# A minibinder against a Prevotella DUF600 family protein

The binder covers an exposed strand edge of a DUF600 family protein from Prevotella, the helical surface beside it, and part of the target's C-terminal helix.

Target sequence: MTIDEIYEVIANGVVACLSTEVWDKAVLYVQGDNTYVETTGIYECKGKTFNLNTHNIDTEVSFALMELHEITTAENSNQWNRATFTIFHDGNFNMEFQWDQELADEINSLS

Starting binder, 76 residues: MRYEFTFRGKRYVLEFDEEGNAILQELDDEGNVTRLLFVIVEDEEQREEILALVREVREGKGREKMENFLNHGVLR

Predicted complex (target, then binder):
Amino acid sequence: MTIDEIYEVIANGVVACLSTEVWDKAVLYVQGDNTYVETTGIYECKGKTFNLNTHNIDTEVSFALMELHEITTAENSNQWNRATFTIFHDGNFNMEFQWDQELADEINSLS
Amino acid sequence: MRYEFTFRGKRYVLEFDEEGNAILQELDDEGNVTRLLFVIVEDEEQREEILALVREVREGKGREKMENFLNHGVLR
Repeated sequence: MTIDEIYEVIANGVVACLSTEVWDKAVLYVQGDNTYVETTGIYECKGKTFNLNTHNIDTEVSFALMELHEITTAENSNQWNRATFTIFHDGNFNMEFQWDQELADEINSLS
Repeated sequence: MRYEFTFRGKRYVLEFDEEGNAILQELDDEGNVTRLLFVIVEDEEQREEILALVREVREGKGREKMENFLNHGVLR
């Protein structure tokens, strides 16, 4: 997949988790690497925050996140083990990547 | 096949996808999935290790190993 196709999969998957058509923004919190992905999320509606119900989140989203990780870290730069995906009702979205050194140290200590 | 268990007061459902990868869902008290964990499973040995860990947890064992698995997708 291209990076644009990956983001489209993620965006569609997040929107599919919304139980309402009235929402302002949704946020997916990601932790992982090439071997695992953890996701949780929230959405906001009229100033109130709710948990995303990921009951039927398509594994395609998790696979897309893993492919994104492989693509974005293979160029010997931009290492990350956390990401925050934000999408708004108008369809605009952004992705922020983060490096959590404490998480990395904990995983390495289990090796 | 679907494997249910509880760990540290939370309910979990384990399934394997068509490629044999592990999907864990953490459920709240109302049965909503609040957390999804997807783990690459490379072979049958790893699949059997995950299932053995679930059995250990059902017997009140394997606390540290299950915690590592749920937090980082690692079987240790």

All structures and binding effects here are computed estimates, still awaiting experimental confirmation. Each mutant is made from the baseline, the best design up to that point, and compared with it.

## The strand edge and adjoining loop

As a pair, L36M/F38E is predicted to disfavor binding strongly. Both positions lie in binder strand 4, where their backbones pair with target T39 and V37, and F38 covers target T59, S62 and M66. The mutant has no reliable modelled pose, plausibly because glutamate brings charge to a largely nonpolar patch.

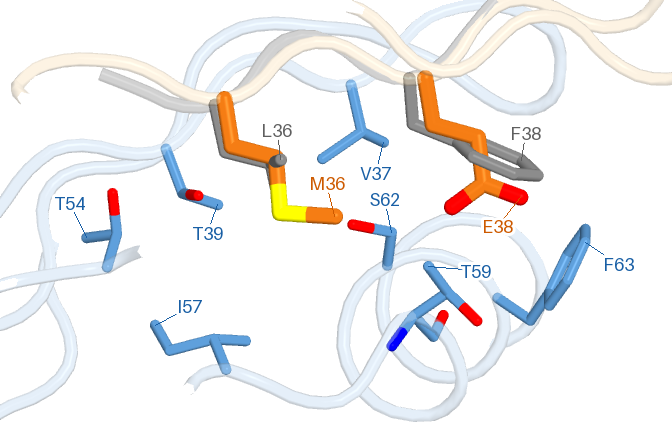
L36M/F38E near target V37, T39 and T59, with old side chains gray, new ones orange and target residues blue. In every panel, a dashed line is a polar contact in that particular model; the discussion ignores those that don't recur across predictions.

The I23Y/Q25T variant is expected to bind much less strongly. In strand 3, tyrosine keeps the contact with target T59 and threonine settles against target H55. However, binder N32 and V33 lose hydrogen bonds to target N53 and T54, suggesting that their loop is displaced.

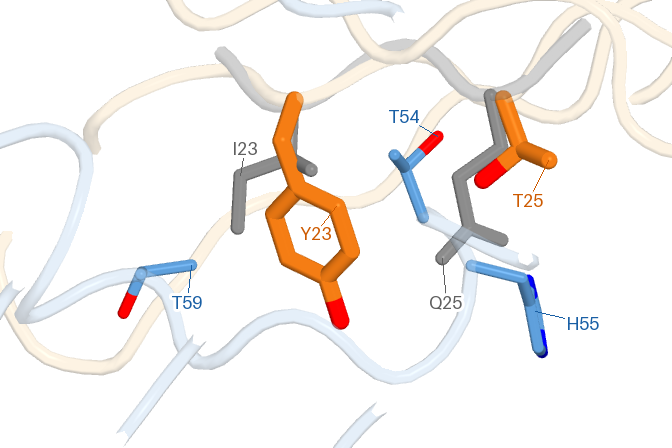
I23Y/Q25T with target T54, H55 and T59.

Introduced into the baseline, V33F/G73Q produces no net change in predicted binding. The loop phenylalanine keeps backbone bonds to target T54, while glutamine in another loop reaches target Y36. Lost bonds to target N53 and Q31 may offset that addition.

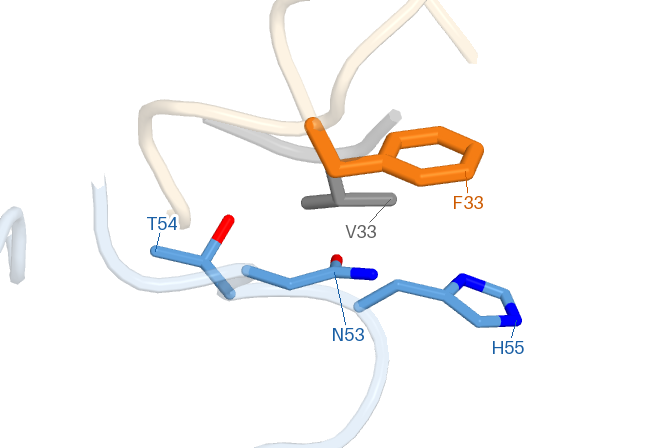
V33F beside target N53, T54 and H55.

Against the baseline, V33Q/L36M loses on computed binding. Methionine preserves the leucine's contacts, but glutamine only grazes the target, and the hydrogen bonds to target N53 and T54 disappear. The loosened loop is the likelier cause.

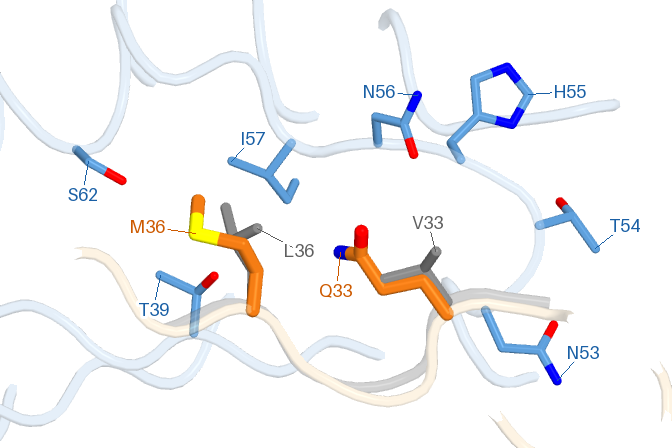
V33Q/L36M with target T39, N53, T54 and I57.

## The central patch and C-terminal helix

Taken together, the changes F38S/H72Q are predicted to disfavor binding. Serine hydrogen-bonds to target S62 but leaves target T59 and M66, and glutamine in binder helix 2 gives up target L110. Reduced nonpolar cover at both sites may outweigh new contacts with target F63.

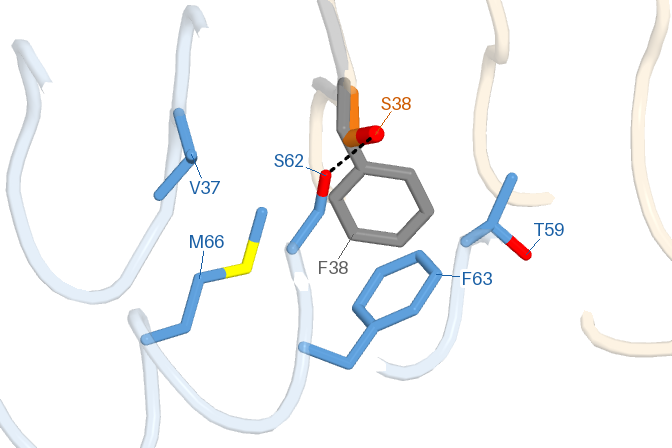
F38S facing target T59, S62 and M66.

The R35K/H72Y variant is predicted to bind more strongly, and it becomes the baseline. Lysine retains the arginine's salt bridge to target E38. Tyrosine gives up the histidine's hydrogen bond to target E106 but adds target L103 to its contacts with E106, I107 and L110. The larger ring may suit this mostly hydrophobic face, although neither change is tested alone.

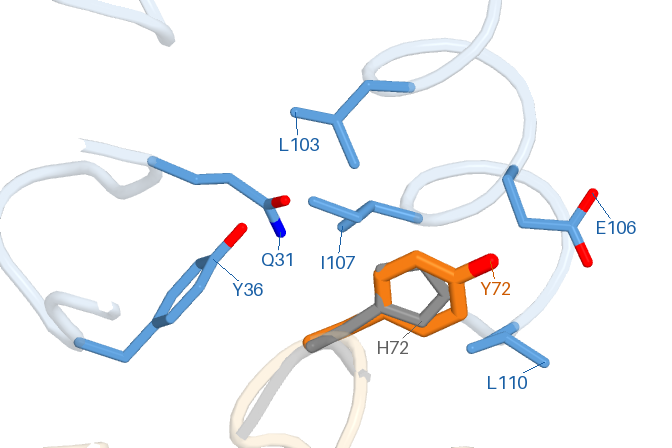
H72Y against target L103, E106, I107 and L110.

K35Q/L37F produces a large predicted loss in binding. In strand 4, glutamine reduces the salt bridge with target E38 to a neutral hydrogen bond, and phenylalanine extends from that glutamate to target Y36. Either the missing charge or the extra bulk could be responsible.

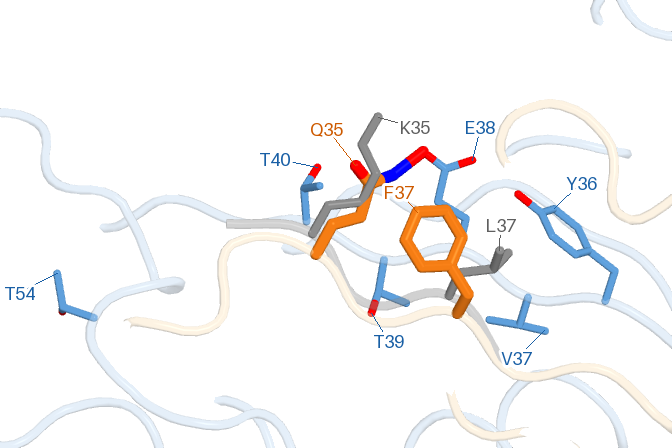
K35Q/L37F over target Y36, E38 and T40.

Against the baseline, N21S/V74I ties on modelled binding. Serine in strand 3 loses a faint contact with target F63, while isoleucine in the binder's tail touches target I107 as well as L110. Both differences seem peripheral.

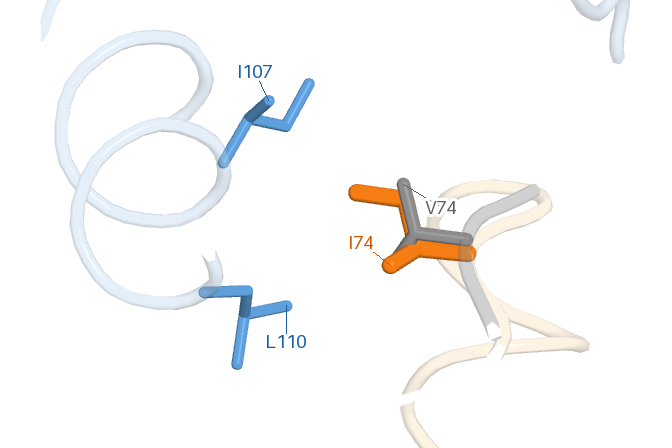
V74I beside target I107 and L110.

The combination L36Y/I40W is predicted to be binding-neutral. Both residues keep their backbone pairing; tyrosine reaches target I57, and tryptophan, just beyond strand 4, adds target F63. Binder V33 loses a bond to target T54, and the added bulk brings no evident return.

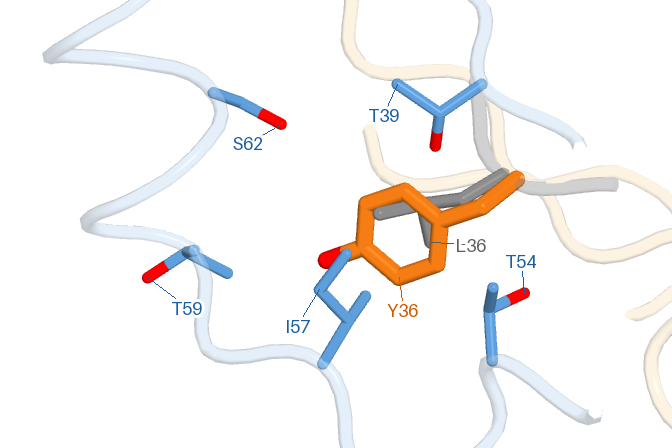
L36Y near target T39, T54 and I57.

## The margins of the interface

The T34I/R76Q variant is expected to bind more strongly, and both changes are carried forward. Isoleucine in strand 4, like the threonine before it, only brushes the target, now near L52. The terminal glutamine keeps target L110 but releases S111. These contacts do not explain the gain.

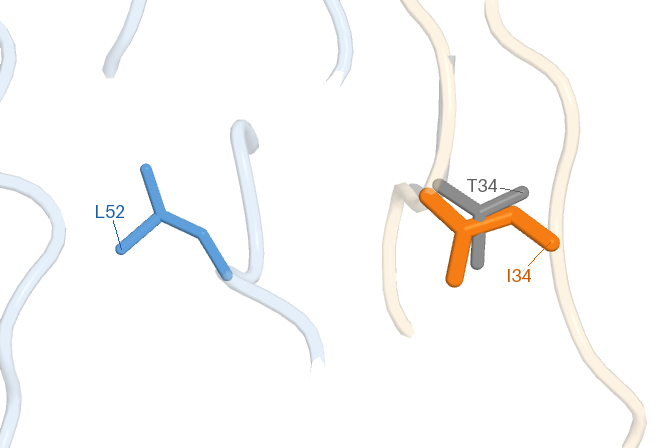
T34I near target L52.

Introduced into this baseline, N68L/Q76M lowers predicted binding. Leucine in helix 2 meets target L110 as asparagine did, whereas methionine largely withdraws from it. Added hydrophobicity evidently does not guarantee closer packing here.

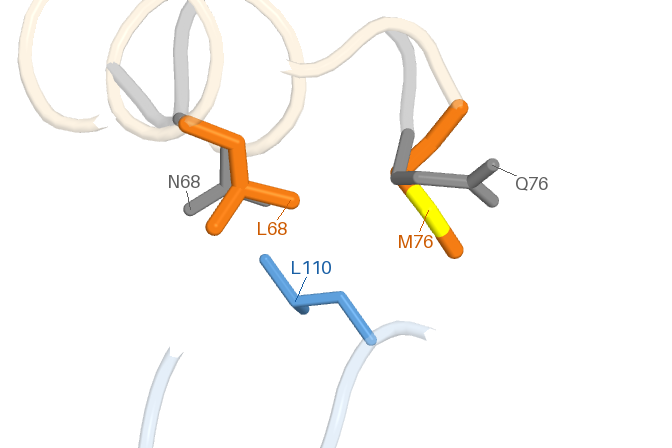
N68L/Q76M around target L110.

L36E/Q76M loses to the baseline on computed binding. This time methionine contacts target L110 and S111. Glutamate keeps the backbone pairing with target T39 but abandons target I57, and its charge may be unwelcome on this acidic protein.

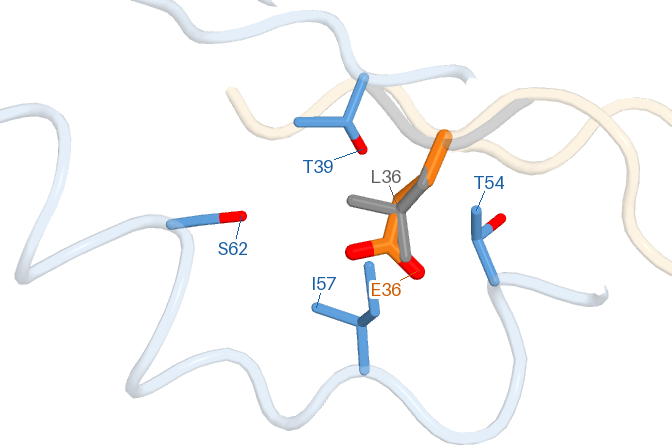
L36E with target T39, T54 and I57.

Together, the changes D17N/V39R are expected to disfavor binding. Asparagine in strand 2 loses marginal contacts with target T59 and F63, while arginine in strand 4 lies against target Y36, which valine only skimmed. The contacts offer no clear reason for the loss.

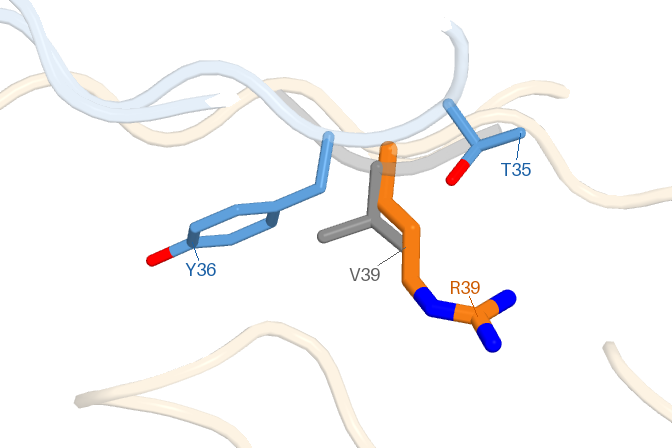
V39R beside target T35 and Y36.

## Strand pairing and its flanking contacts

The V33A/F38V variant is predicted to bind more strongly, and it replaces the baseline. Alanine keeps the backbone bonds to target T54, though not to N53. Valine still covers target T59, S62, F63 and M66, and binder N21, I23 and Q25 gain contacts with target F63, T59 and T54, respectively. Smaller side chains may let the sheet sit closer, with valine also well suited to a strand.

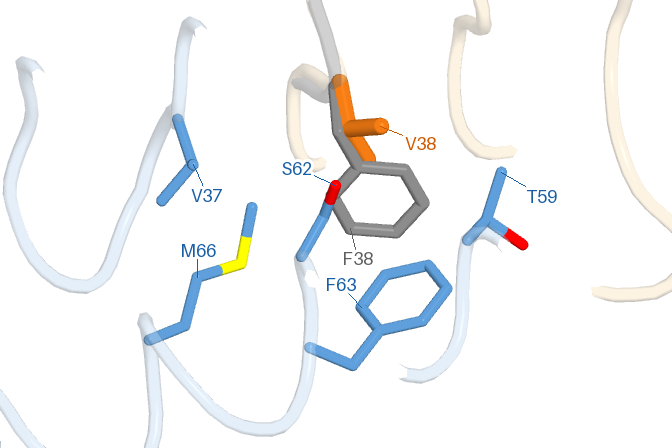
F38V facing target T59, S62, F63 and M66.

L36Q/Y72H produces no net change in predicted binding. Glutamine adds hydrogen bonds to the backbone of target T54 and I57. Histidine regains the bond to target E106 but loses L103 and L110, so the two changes may compensate for each other.

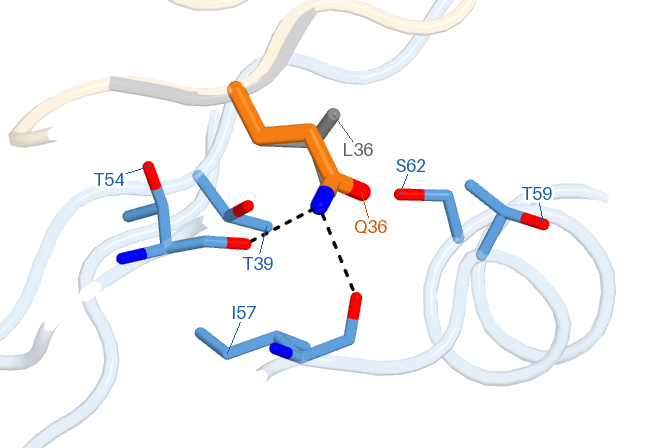
L36Q near target T39, T54 and I57.

Against the baseline, V38P/V74P loses heavily on modelled binding, and no dependable pose emerges. Binder V74 made only slight contact with target L110, but V38 paired with target V37. Proline lacks a backbone amide hydrogen and probably disrupts that pairing.

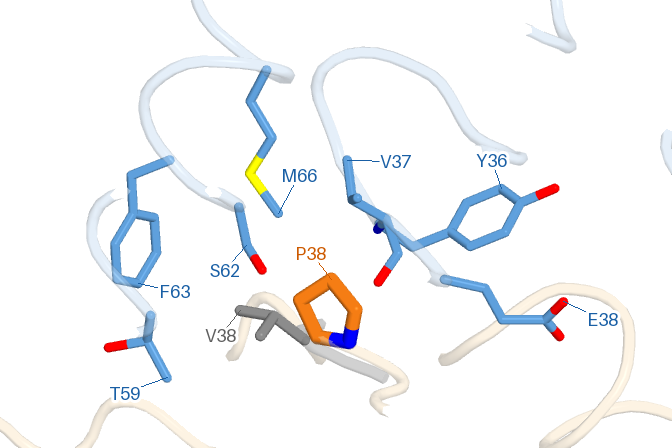
V38P, laid onto the earlier design's pose, beside target V37, T59 and M66.

As a pair, L36T/Y72F is predicted to disfavor binding. Phenylalanine touches the same target residues as tyrosine. Threonine replaces nonpolar contact with target T54 by a hydrogen bond, while binder Q25 and K35 lose bonds to that residue. This rearrangement may be the cost, though the missing tyrosine hydroxyl could contribute.

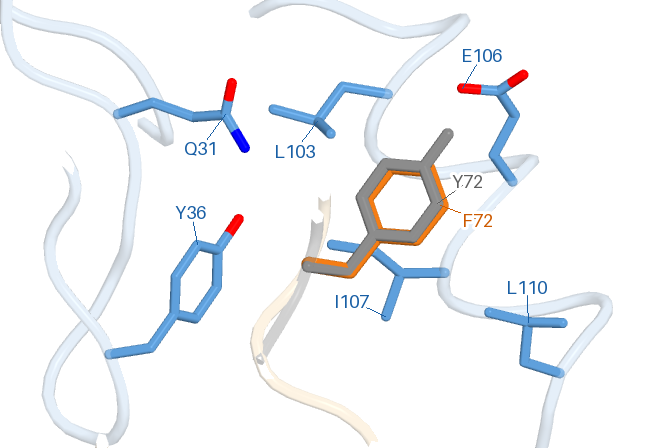
Y72F against target L103, E106, I107 and L110.

The I23T/Y72L variant is expected to bind about as strongly as the baseline. Threonine nearly leaves target T59 and leucine retains only target E106 and I107, while binder I34 gains a backbone bond to target T54. An aromatic ring at position 72 therefore seems dispensable in this combination.

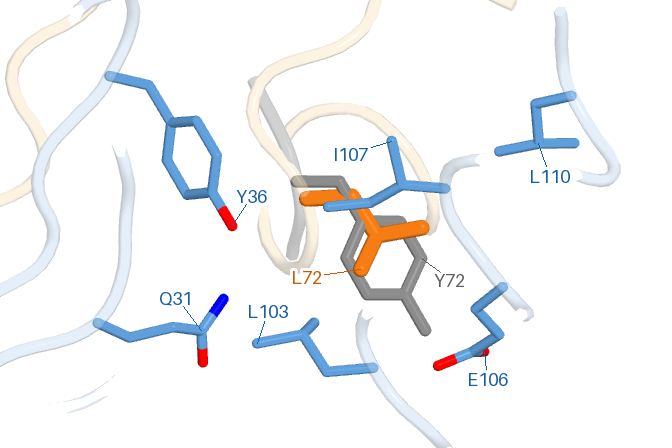
Y72L with target L103, E106, I107 and L110.

Introduced into the baseline, L36Y/L37F produces a predicted loss in binding. Tyrosine moves from target T54 to I57 and T59, and phenylalanine again reaches target Y36. Binder N21 loses target F63 and binder Q25 loses its bonds to target T54, suggesting that the rings push strand 3 away.

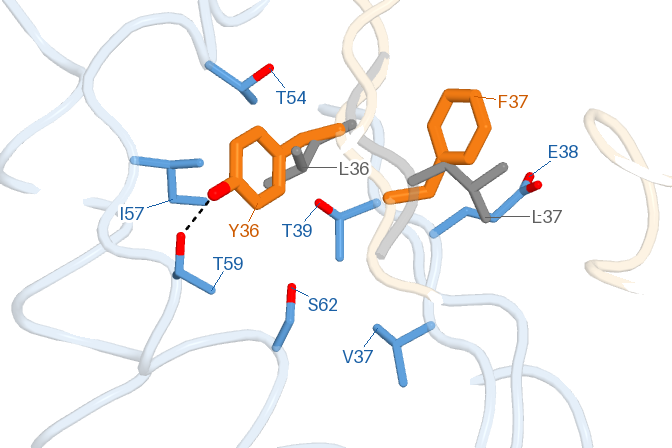
L36Y/L37F with target E38, T54, I57 and T59.

## The assembled interface

The best design carries V33A/T34I/R35K/F38V/H72Y/R76Q. It has a confidently modelled interface and is predicted to bind far better than the starting binder.

Final sequence: MRYEFTFRGKRYVLEFDEEGNAILQELDDEGNAIKLLVVIVEDEEQREEILALVREVREGKGREKMENFLNYGVLQ

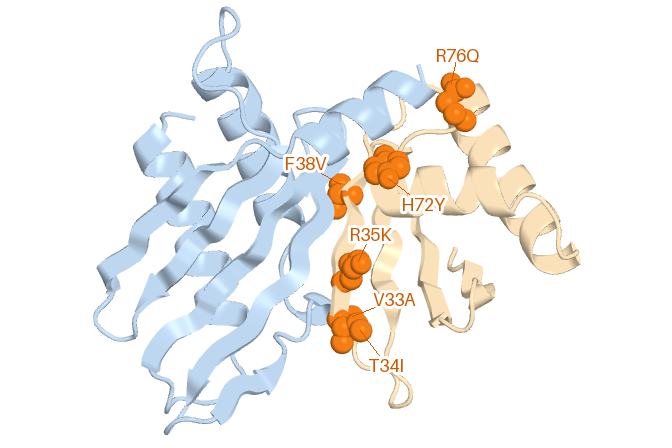
The final complex, with the target pale blue, the binder pale orange and side chains that differ from the start as orange spheres.

The predictions favor an unbroken backbone pairing of binder positions 36, 38 and 40 with target T39, V37 and T35, anchored by position 33 against target T54. They favor a compact hydrophobic residue at 38, over target T59, S62, F63 and M66, together with a small one at 33. A positive charge at 35 suits target E38, and leucine serves at 36 and 37. At 72, tyrosine spans the helical face from target L103 to L110, although histidine and leucine each appear in a mutant that ties.

The changes to avoid, on these predictions, are proline or polar residues at 38, glutamate at 36, phenylalanine at 37, methionine at 76, and combinations that weaken the bonds around target T54. Because every mutant carries a pair of changes, each preference for an individual residue remains an inference.